Substitutions at the interface of a minibinder and the antitoxin YezG

The site on YezG, an antitoxin from Bacillales, posed the problem of covering hydrophobic side chains that lay among charged ones. Aromatic rings, prolines and aliphatic groups shared the surface with aspartates, glutamates and a lysine. Burying nonpolar groups is generally favorable, whereas taking water away from a charge is costly unless a suitable partner replaces it. A 77-residue minibinder was varied against this surface, and each mutant was compared with the baseline, the best design up to that point. None of these binders was made or assayed, and all structures and outcomes were computed.

Target sequence: MNTSQLVELYQKIADAVIGMIPEEWNWVKLYTEYWGGYYVSFFFYVPSHGGEPVYSLDIPDRFEVDEEHFNQLKESLYNQQKSLWMQFADQEKEPWTNLTFSLASGGDMKMEYGYEDLSNLDPIEKQDRWETKHVFGE

Starting binder sequence: MSLRELREQLAELEKAVIQALKNGEDKEFVIVDKKGKERKVKVEDGKIYVEVNGKWVRIRSLREYFESSKGEQRAAQ

The predicted pose of the binder on its target:
Amino acid sequence: MNTSQLVELYQKIADAVIGMIPEEWNWVKLYTEYWGGYYVSFFFYVPSHGGEPVYSLDIPDRFEVDEEHFNQLKESLYNQQKSLWMQFADQEKEPWTNLTFSLASGGDMKMEYGYEDLSNLDPIEKQDRWETKHVFGE
Amino acid sequence: MSLRELREQLAELEKAVIQALKNGEDKEFVIVDKKGKERKVKVEDGKIYVEVNGKWVRIRSLREYFESSKGEQRAAQ
């Protein structure tokens, strides 16, 4: 895997996520599950003013967003993560089935890959498990 | 419909759609959206579609389409 290409993809993923957030924030955690024909993606962020983490799918309901621009960012996020997945597959590596991408307002970022088959987990339990580990738990 | 009821219904739909994708099956489903409207969903040739105004529109994520109050306006993802 080309390191320069990887850094570029991470930056494009970050740019898409940041573009969707309608206020100042301290950190973001993105979850994506991807495998043939299946895609789910969401993130949580914490506003810089404090308060509870904000679920990405609630943003259009809680804020006035430019819908066309927001959809362009969602399309970009999908395309960049698909490209990331394909780079694993193209290098004869086992492609990841899920990822967690963490971004701090200072610019630090972390990508964690999971390789387990999550398709048999209940979707509510899957999200609750992830939220407990990454958003609400210590 | 409450948001909790939608999320439960959507989780059941997601399970069924995942099985159809894994089995290579073409199959249709029904879900009630946030507005209480019955919506048709299908899996066909490994892709997921929602019926909008009599037409099948491809979607990539059931959650993105149905959990947002504006998901219907974003069907062309």
């Amino acid at each position: 895997m080309n390191t320069s290409q990887l850094v570029e993809l991470y930056q494009k993923i970050a740019d898409a996520v940041i573009g969707m957030i309608p206020e100042e924030w301290n950190w973001v955690k993105l979850y994506t599950e991807y495998w043939g024909g299946y895609y789910v993606s969401f993130f949580f962020y914490v506003p810089s003013h404090g308060g509870e983490p904000v679920y990405s799918l609630d943003i259009p309901d809680r804020f006035e967003v430019d819908e066309e621009h927001f959809n362009q960012l969602k399309e970009s996020l999908y395309n960049q993560q698909k490209s990331l997945w394909m780079q694993f597959a193209d290098q004869e590596k086992e492609p990841w089935t899920n990822l967690t991408f963490s971004l701090a307002s200072g610019g630090d970022m972390k990508m964690e890959y999971g390789y387990e088959d999550l398709s048999n987990l209940d979707p509510i339990e899957k999200q609750d498990r992830w939220e407990t580990k990454h958003v609400f738990g210590e | 419909m409450s948001l909790r009821e939608l999320r439960e219904q959507l989780a059941e739909l997601e399970k069924a759609v995942i099985q159809a994708l894994k089995n290579g099956e073409d199959k249709e489903f029904v879900i009630v959206d946030k507005k209480g409207k019955e919506r048709k969903v299908k899996v066909e040739d490994g892709k997921i579609y929602v019926e909008v105004n009599g037409k099948w529109v491809r979607i990539r994520s059931l959650r993105e389409y149905f959990e947002s109050s504006k998901g219907e306006q974003r069907a062309a993802q």

The first mutant combined A11V and E14Y in the binder's first helix, where A11 rested against target P123 and I124, and E14 against P123. It was a much poorer predicted binder, and no reliable bound arrangement emerged. The larger side chains may have crowded the helix away from the target, although their effects could not be separated.

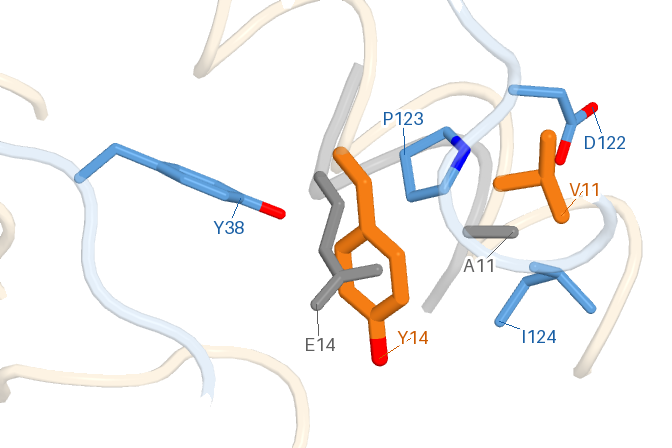
A11V and E14Y are shown with target Y38, D122, P123 and I124, with old side chains in gray, new ones in orange and target residues in blue. Dashes in these pictures mark polar contacts in a single prediction; only those that persist from model to model count as bonds in the text.

R74H changed a binder loop arginine that touched target N71 and lay near the like charge of target K74. Predicted affinity was essentially unchanged, and the starting design remained the baseline. Histidine kept the contact with N71, while binder S61 gained one with target Y39. Any repulsion between the positive charges had apparently cost little.

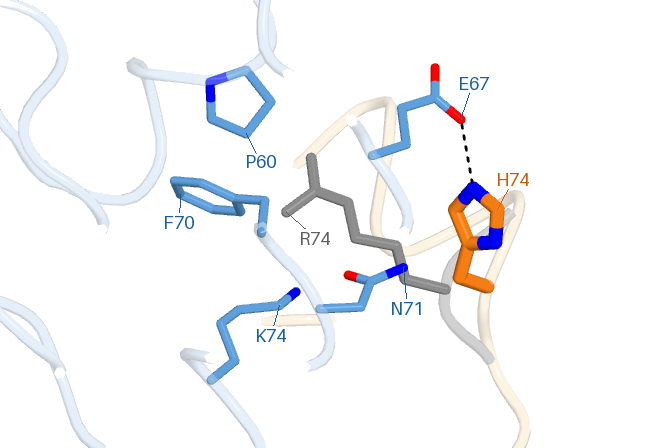
R74H is shown with target P60, E67, F70, N71 and K74.

G46N added a side chain to a binder loop glycine that only grazed target G37. The mutant came out level in the prediction and was not kept. Asparagine merely brushed target G36 and G37, suggesting a position too peripheral for its amide to contribute.

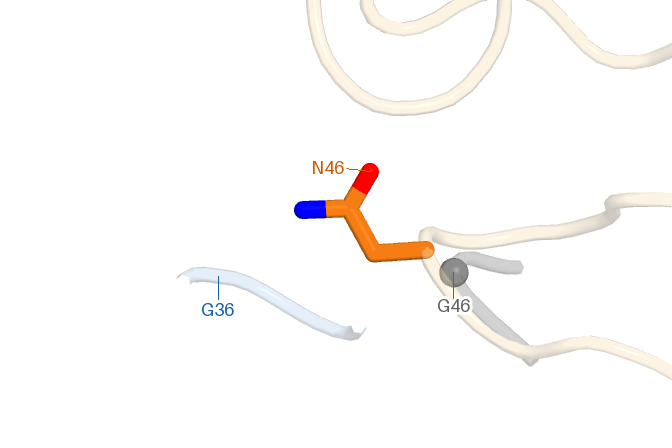
G46N is shown beside target G36.

S69T replaced a binder loop serine that was hydrogen-bonded to target D61. This mutant was expected to bind about as well as the baseline, which stayed in place. Threonine preserved the bond and also packed against D61. Both residues carry a hydroxyl, which probably made them interchangeable here.

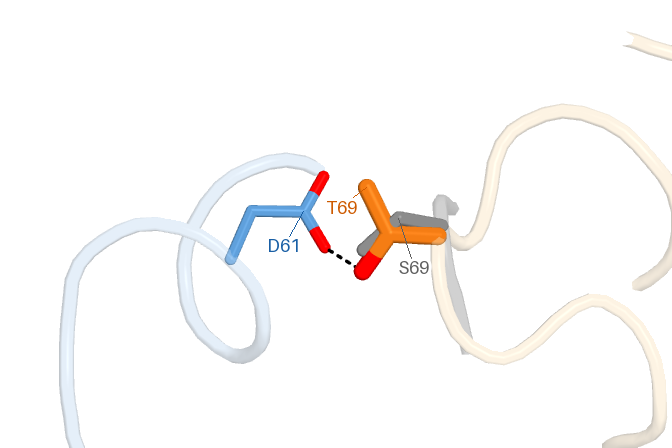
S69T is shown beside target D61.

R63Q and K70F were introduced together. In the binder's second helix, R63 lay against target V40 and L57 and hydrogen-bonded to Q127, while the binder's loop residue K70 formed a salt bridge with target E67. Predicted affinity increased, and this mutant became the baseline. Q63 retained the contacts with L57 and Q127 and added a hydrogen bond to target Y55. The new phenylalanine settled against target P60, V65, E67 and F70. Elsewhere, binder S61 met target Y39, and binder Q73 met target E67. Covering a largely nonpolar patch with a ring plausibly outweighed the lost salt bridge, but the glutamine's hydrogen bonding could also have accounted for the gain.

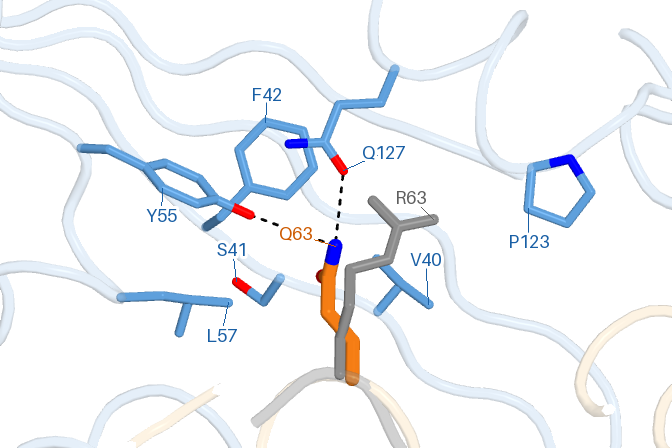
R63Q is shown with target V40, Y55, L57, Q127 and their neighbors.

E64L altered a glutamate in the binder's second helix that now made only glancing contact with target Y39, S41, L57 and K74. The mutant came out behind in the prediction. Leucine did pack against Y39 and L57, and binder S61 hydrogen-bonded to the Y39 backbone, but binder Q73 lost its contact with target E67. Removing a negative charge near target K74 may have cost more than the added packing returned.

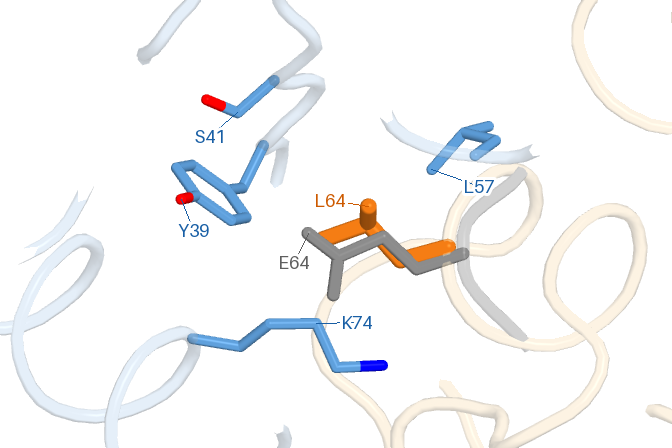
E64L is shown with target Y39, S41, L57 and K74.

The next mutant paired K22Q with F70Q. In the binder's first helix, K22 lay along target W35 and S119 and hydrogen-bonded to S119 and N120, while binder F70 covered the patch around target P60 and V65. Predicted affinity decreased sharply. Q22 kept the packing without the hydrogen bonds, and Q70 found no stable partner. The binder shifted, gaining contacts from its R60 and S61 to target Y39 and Y38, respectively, but losing those of its A11 with target P123 and its K15 with target D122. Weakening separate anchoring points at once probably allowed this movement, though neither substitution could be blamed alone.

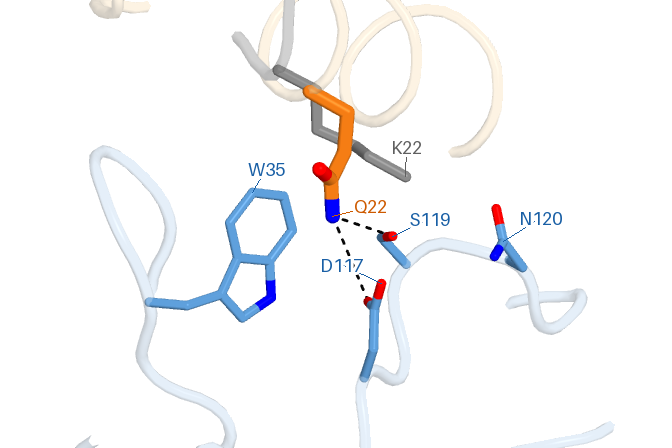
K22Q is shown with target W35, D117, S119 and N120.

I48T placed a smaller, polar residue in the binder's third strand, where isoleucine had scarcely reached target G37. The result was a comparable predicted binder, and the baseline stood. Threonine made no lasting contact with the target, so the original touch had probably been worth little.

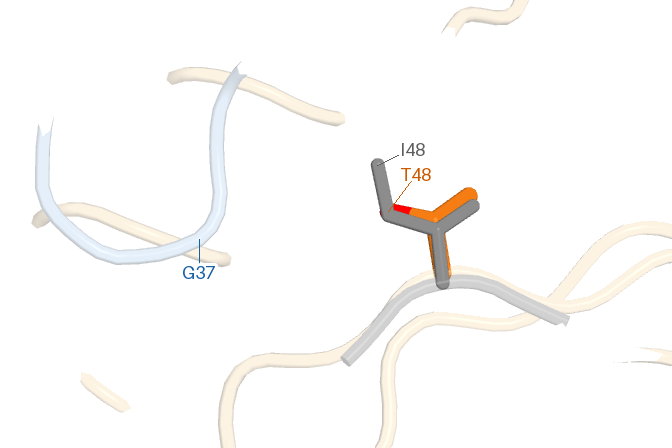
I48T is shown beside target G37.

I18N exchanged an isoleucine in the binder's first helix that nestled against target W35, Y38 and S119. The mutant was expected to be a far weaker binder and could not be placed on the target with confidence. Asparagine is not much smaller than isoleucine, but its amide favors water and was likely a poor match for the aromatic rings.

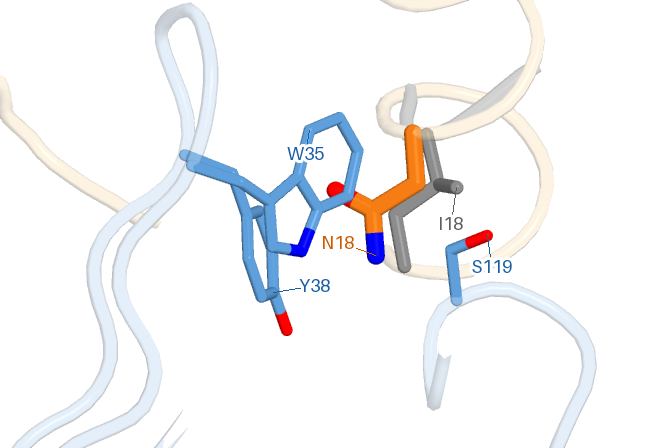
I18N is shown with target W35, Y38 and S119, with the mutant laid onto the earlier design's pose.

R60P replaced a binder loop arginine that formed a salt bridge with target E75 and leaned on Y78. This mutant came out ahead in the prediction, and the substitution joined R63Q and K70F in the baseline. Proline gave up the salt bridge but still touched Y78. New hydrogen bonds linked binder S61 to the backbone of target Y39 and binder E67 to target Y55. Because proline restricts the backbone, it may have held this segment in a shape suited to those bonds.

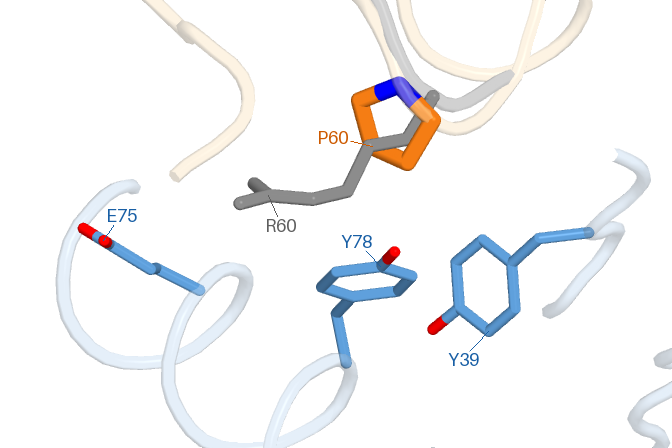
R60P is shown with target Y39, E75 and Y78.

F70Q was then combined with Q73I in the same binder loop. The phenylalanine had contacted target P60, V65, E67 and F70, and Q73 had both touched and hydrogen-bonded to target E67. A much poorer predicted binder resulted. Q70 reached only target E67, and I73 just skimmed target N71. The loss of nonpolar coverage offered a likely explanation, consistent with the earlier mutant containing F70Q, but the substitution at position 73 could have contributed as well.

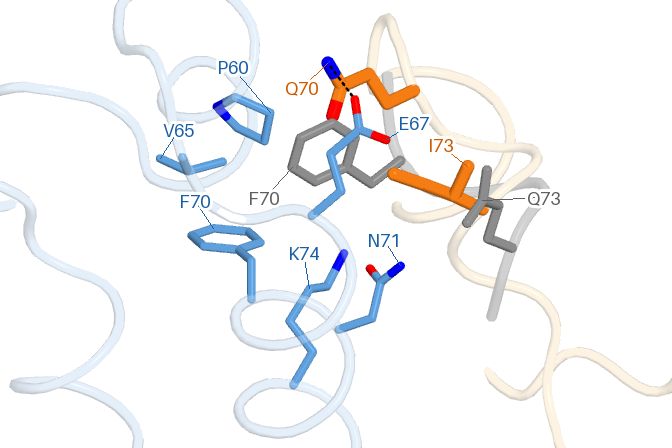
F70Q and Q73I are shown with target P60, V65, E67, F70, N71 and K74.

A11K and Q19L both fell in the binder's first helix, where A11 sat against target P123 and I124, and Q19 had marginal contact with target N120. In the prediction, the pair came out far behind. K11 touched I124 but no longer P123, and L19 had no persistent partner. Other contacts rearranged: the gains included a salt bridge from binder R7 to target D58, while binder E14 lost a hydrogen bond to target Y38, and binder L21 and K22 parted from target G37 and W35, respectively. As with A11V, a larger residue may have fitted poorly at position 11, although neither substitution was examined alone.

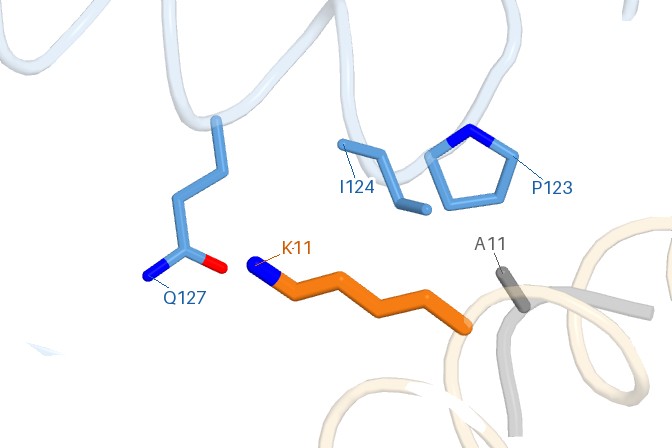
A11K is shown with target P123, I124 and Q127.

K15F put an aromatic ring in place of a lysine in the binder's first helix that packed against target D122 and P123 and formed a salt bridge with D122. Predicted affinity decreased greatly, and no dependable model of the complex was obtained. Phenylalanine could not pair with the aspartate and may have shielded its charge from water without compensation.

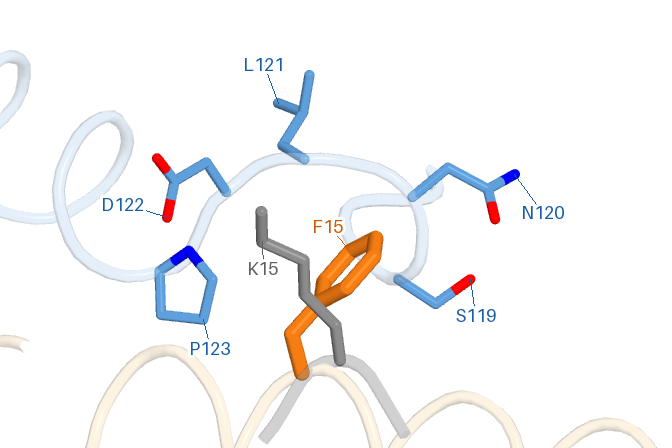
K15F is shown with target S119, N120, L121, D122 and P123.

R74S shortened the binder loop arginine, which in this baseline rested against target K74. Predicted affinity hardly moved, and the substitution was not carried forward. Serine made no steady contact, and the hydrogen bond between binder E67 and target Y55 disappeared. Together with R74H, this suggested that the arginine was dispensable.

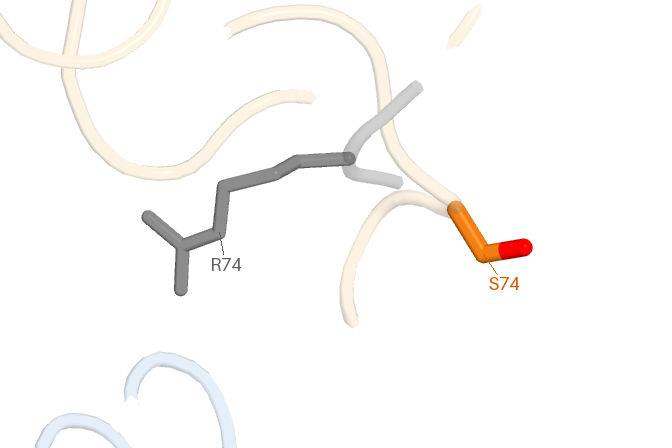
R74S is shown with the old binder laid onto the new pose and no target residue near enough to draw.

Q73R introduced a positive charge at the binder loop glutamine that touched and hydrogen-bonded to target E67. The mutant was expected to be a much weaker binder, and its position on the target was left uncertain. With no contacts to inspect, the cause remained unclear. Arginine may have been too long for the space, despite the opposite charge nearby.

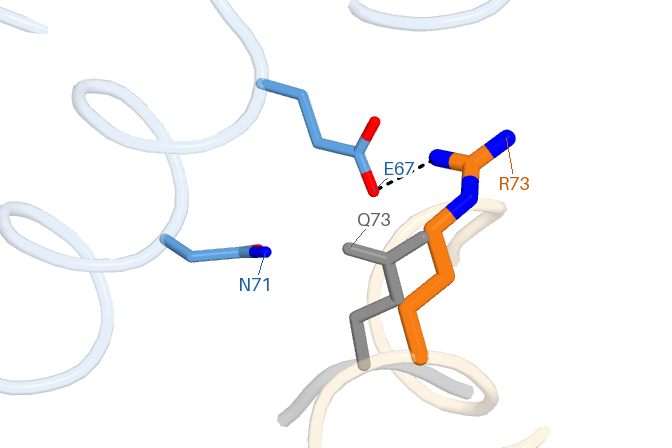
Q73R is shown with target E67 and N71.

L6F enlarged a residue in the binder's first helix that had no regular contact with the target. The mutant was a better predicted binder and became the baseline. F6 likewise stayed off the interface, but the backbone of binder F70 gained a hydrogen bond to target K74, while binder Q73 ceased to pack against target E67. The contacts did not explain how the substitution helped, and any effect was presumably indirect.

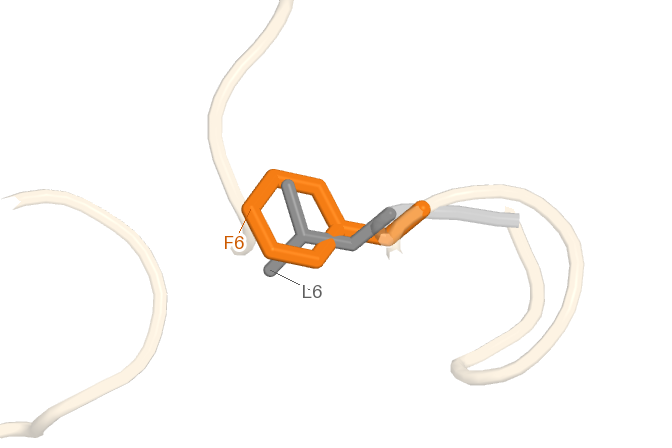
L6F is shown with no target residue close enough to draw.

The best design overall thus carried L6F, R60P, R63Q and K70F. It was expected to be a far stronger binder than the starting design, and its interface was modelled with confidence.

Final binder sequence: MSLREFREQLAELEKAVIQALKNGEDKEFVIVDKKGKERKVKVEDGKIYVEVNGKWVRIPSLQEYFESSFGEQRAAQ

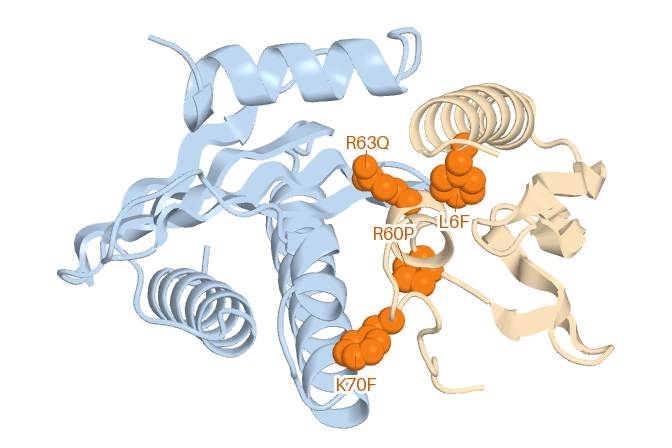
The final complex is shown with the target in pale blue, the binder in pale orange and the side chains that differ from the start as orange spheres.

Taken together, the predictions favored a binder that held YezG through two regions. In the binder's first helix, the clearest preferences were a hydrophobic residue at position 18, against target W35 and Y38, and a positive residue at 15, paired with target D122. A small side chain at 11 and a hydrogen-bonding lysine at 22 also appeared preferable, though only on the evidence of double mutants. Binder E14 and L21 completed the contacts around target Y38.

In and around the binder's second helix, the predictions favored proline at 60 beside target Y39 and Y78, and glutamate over leucine at 64. They also favored the combination of glutamine at 63, bonded to target Y55 and Q127, with an aromatic ring at 70, covering target P60, V65 and F70. Either serine or threonine served at binder position 69, positions 46, 48 and 74 tolerated the substitutions tried, and phenylalanine was preferred to leucine at 6. The choices to avoid, according to the predictions, were a polar amide at 18, a ring in place of the charge at 15, arginine at 73 and, less certainly, added bulk at 11 or loss of the ring at 70.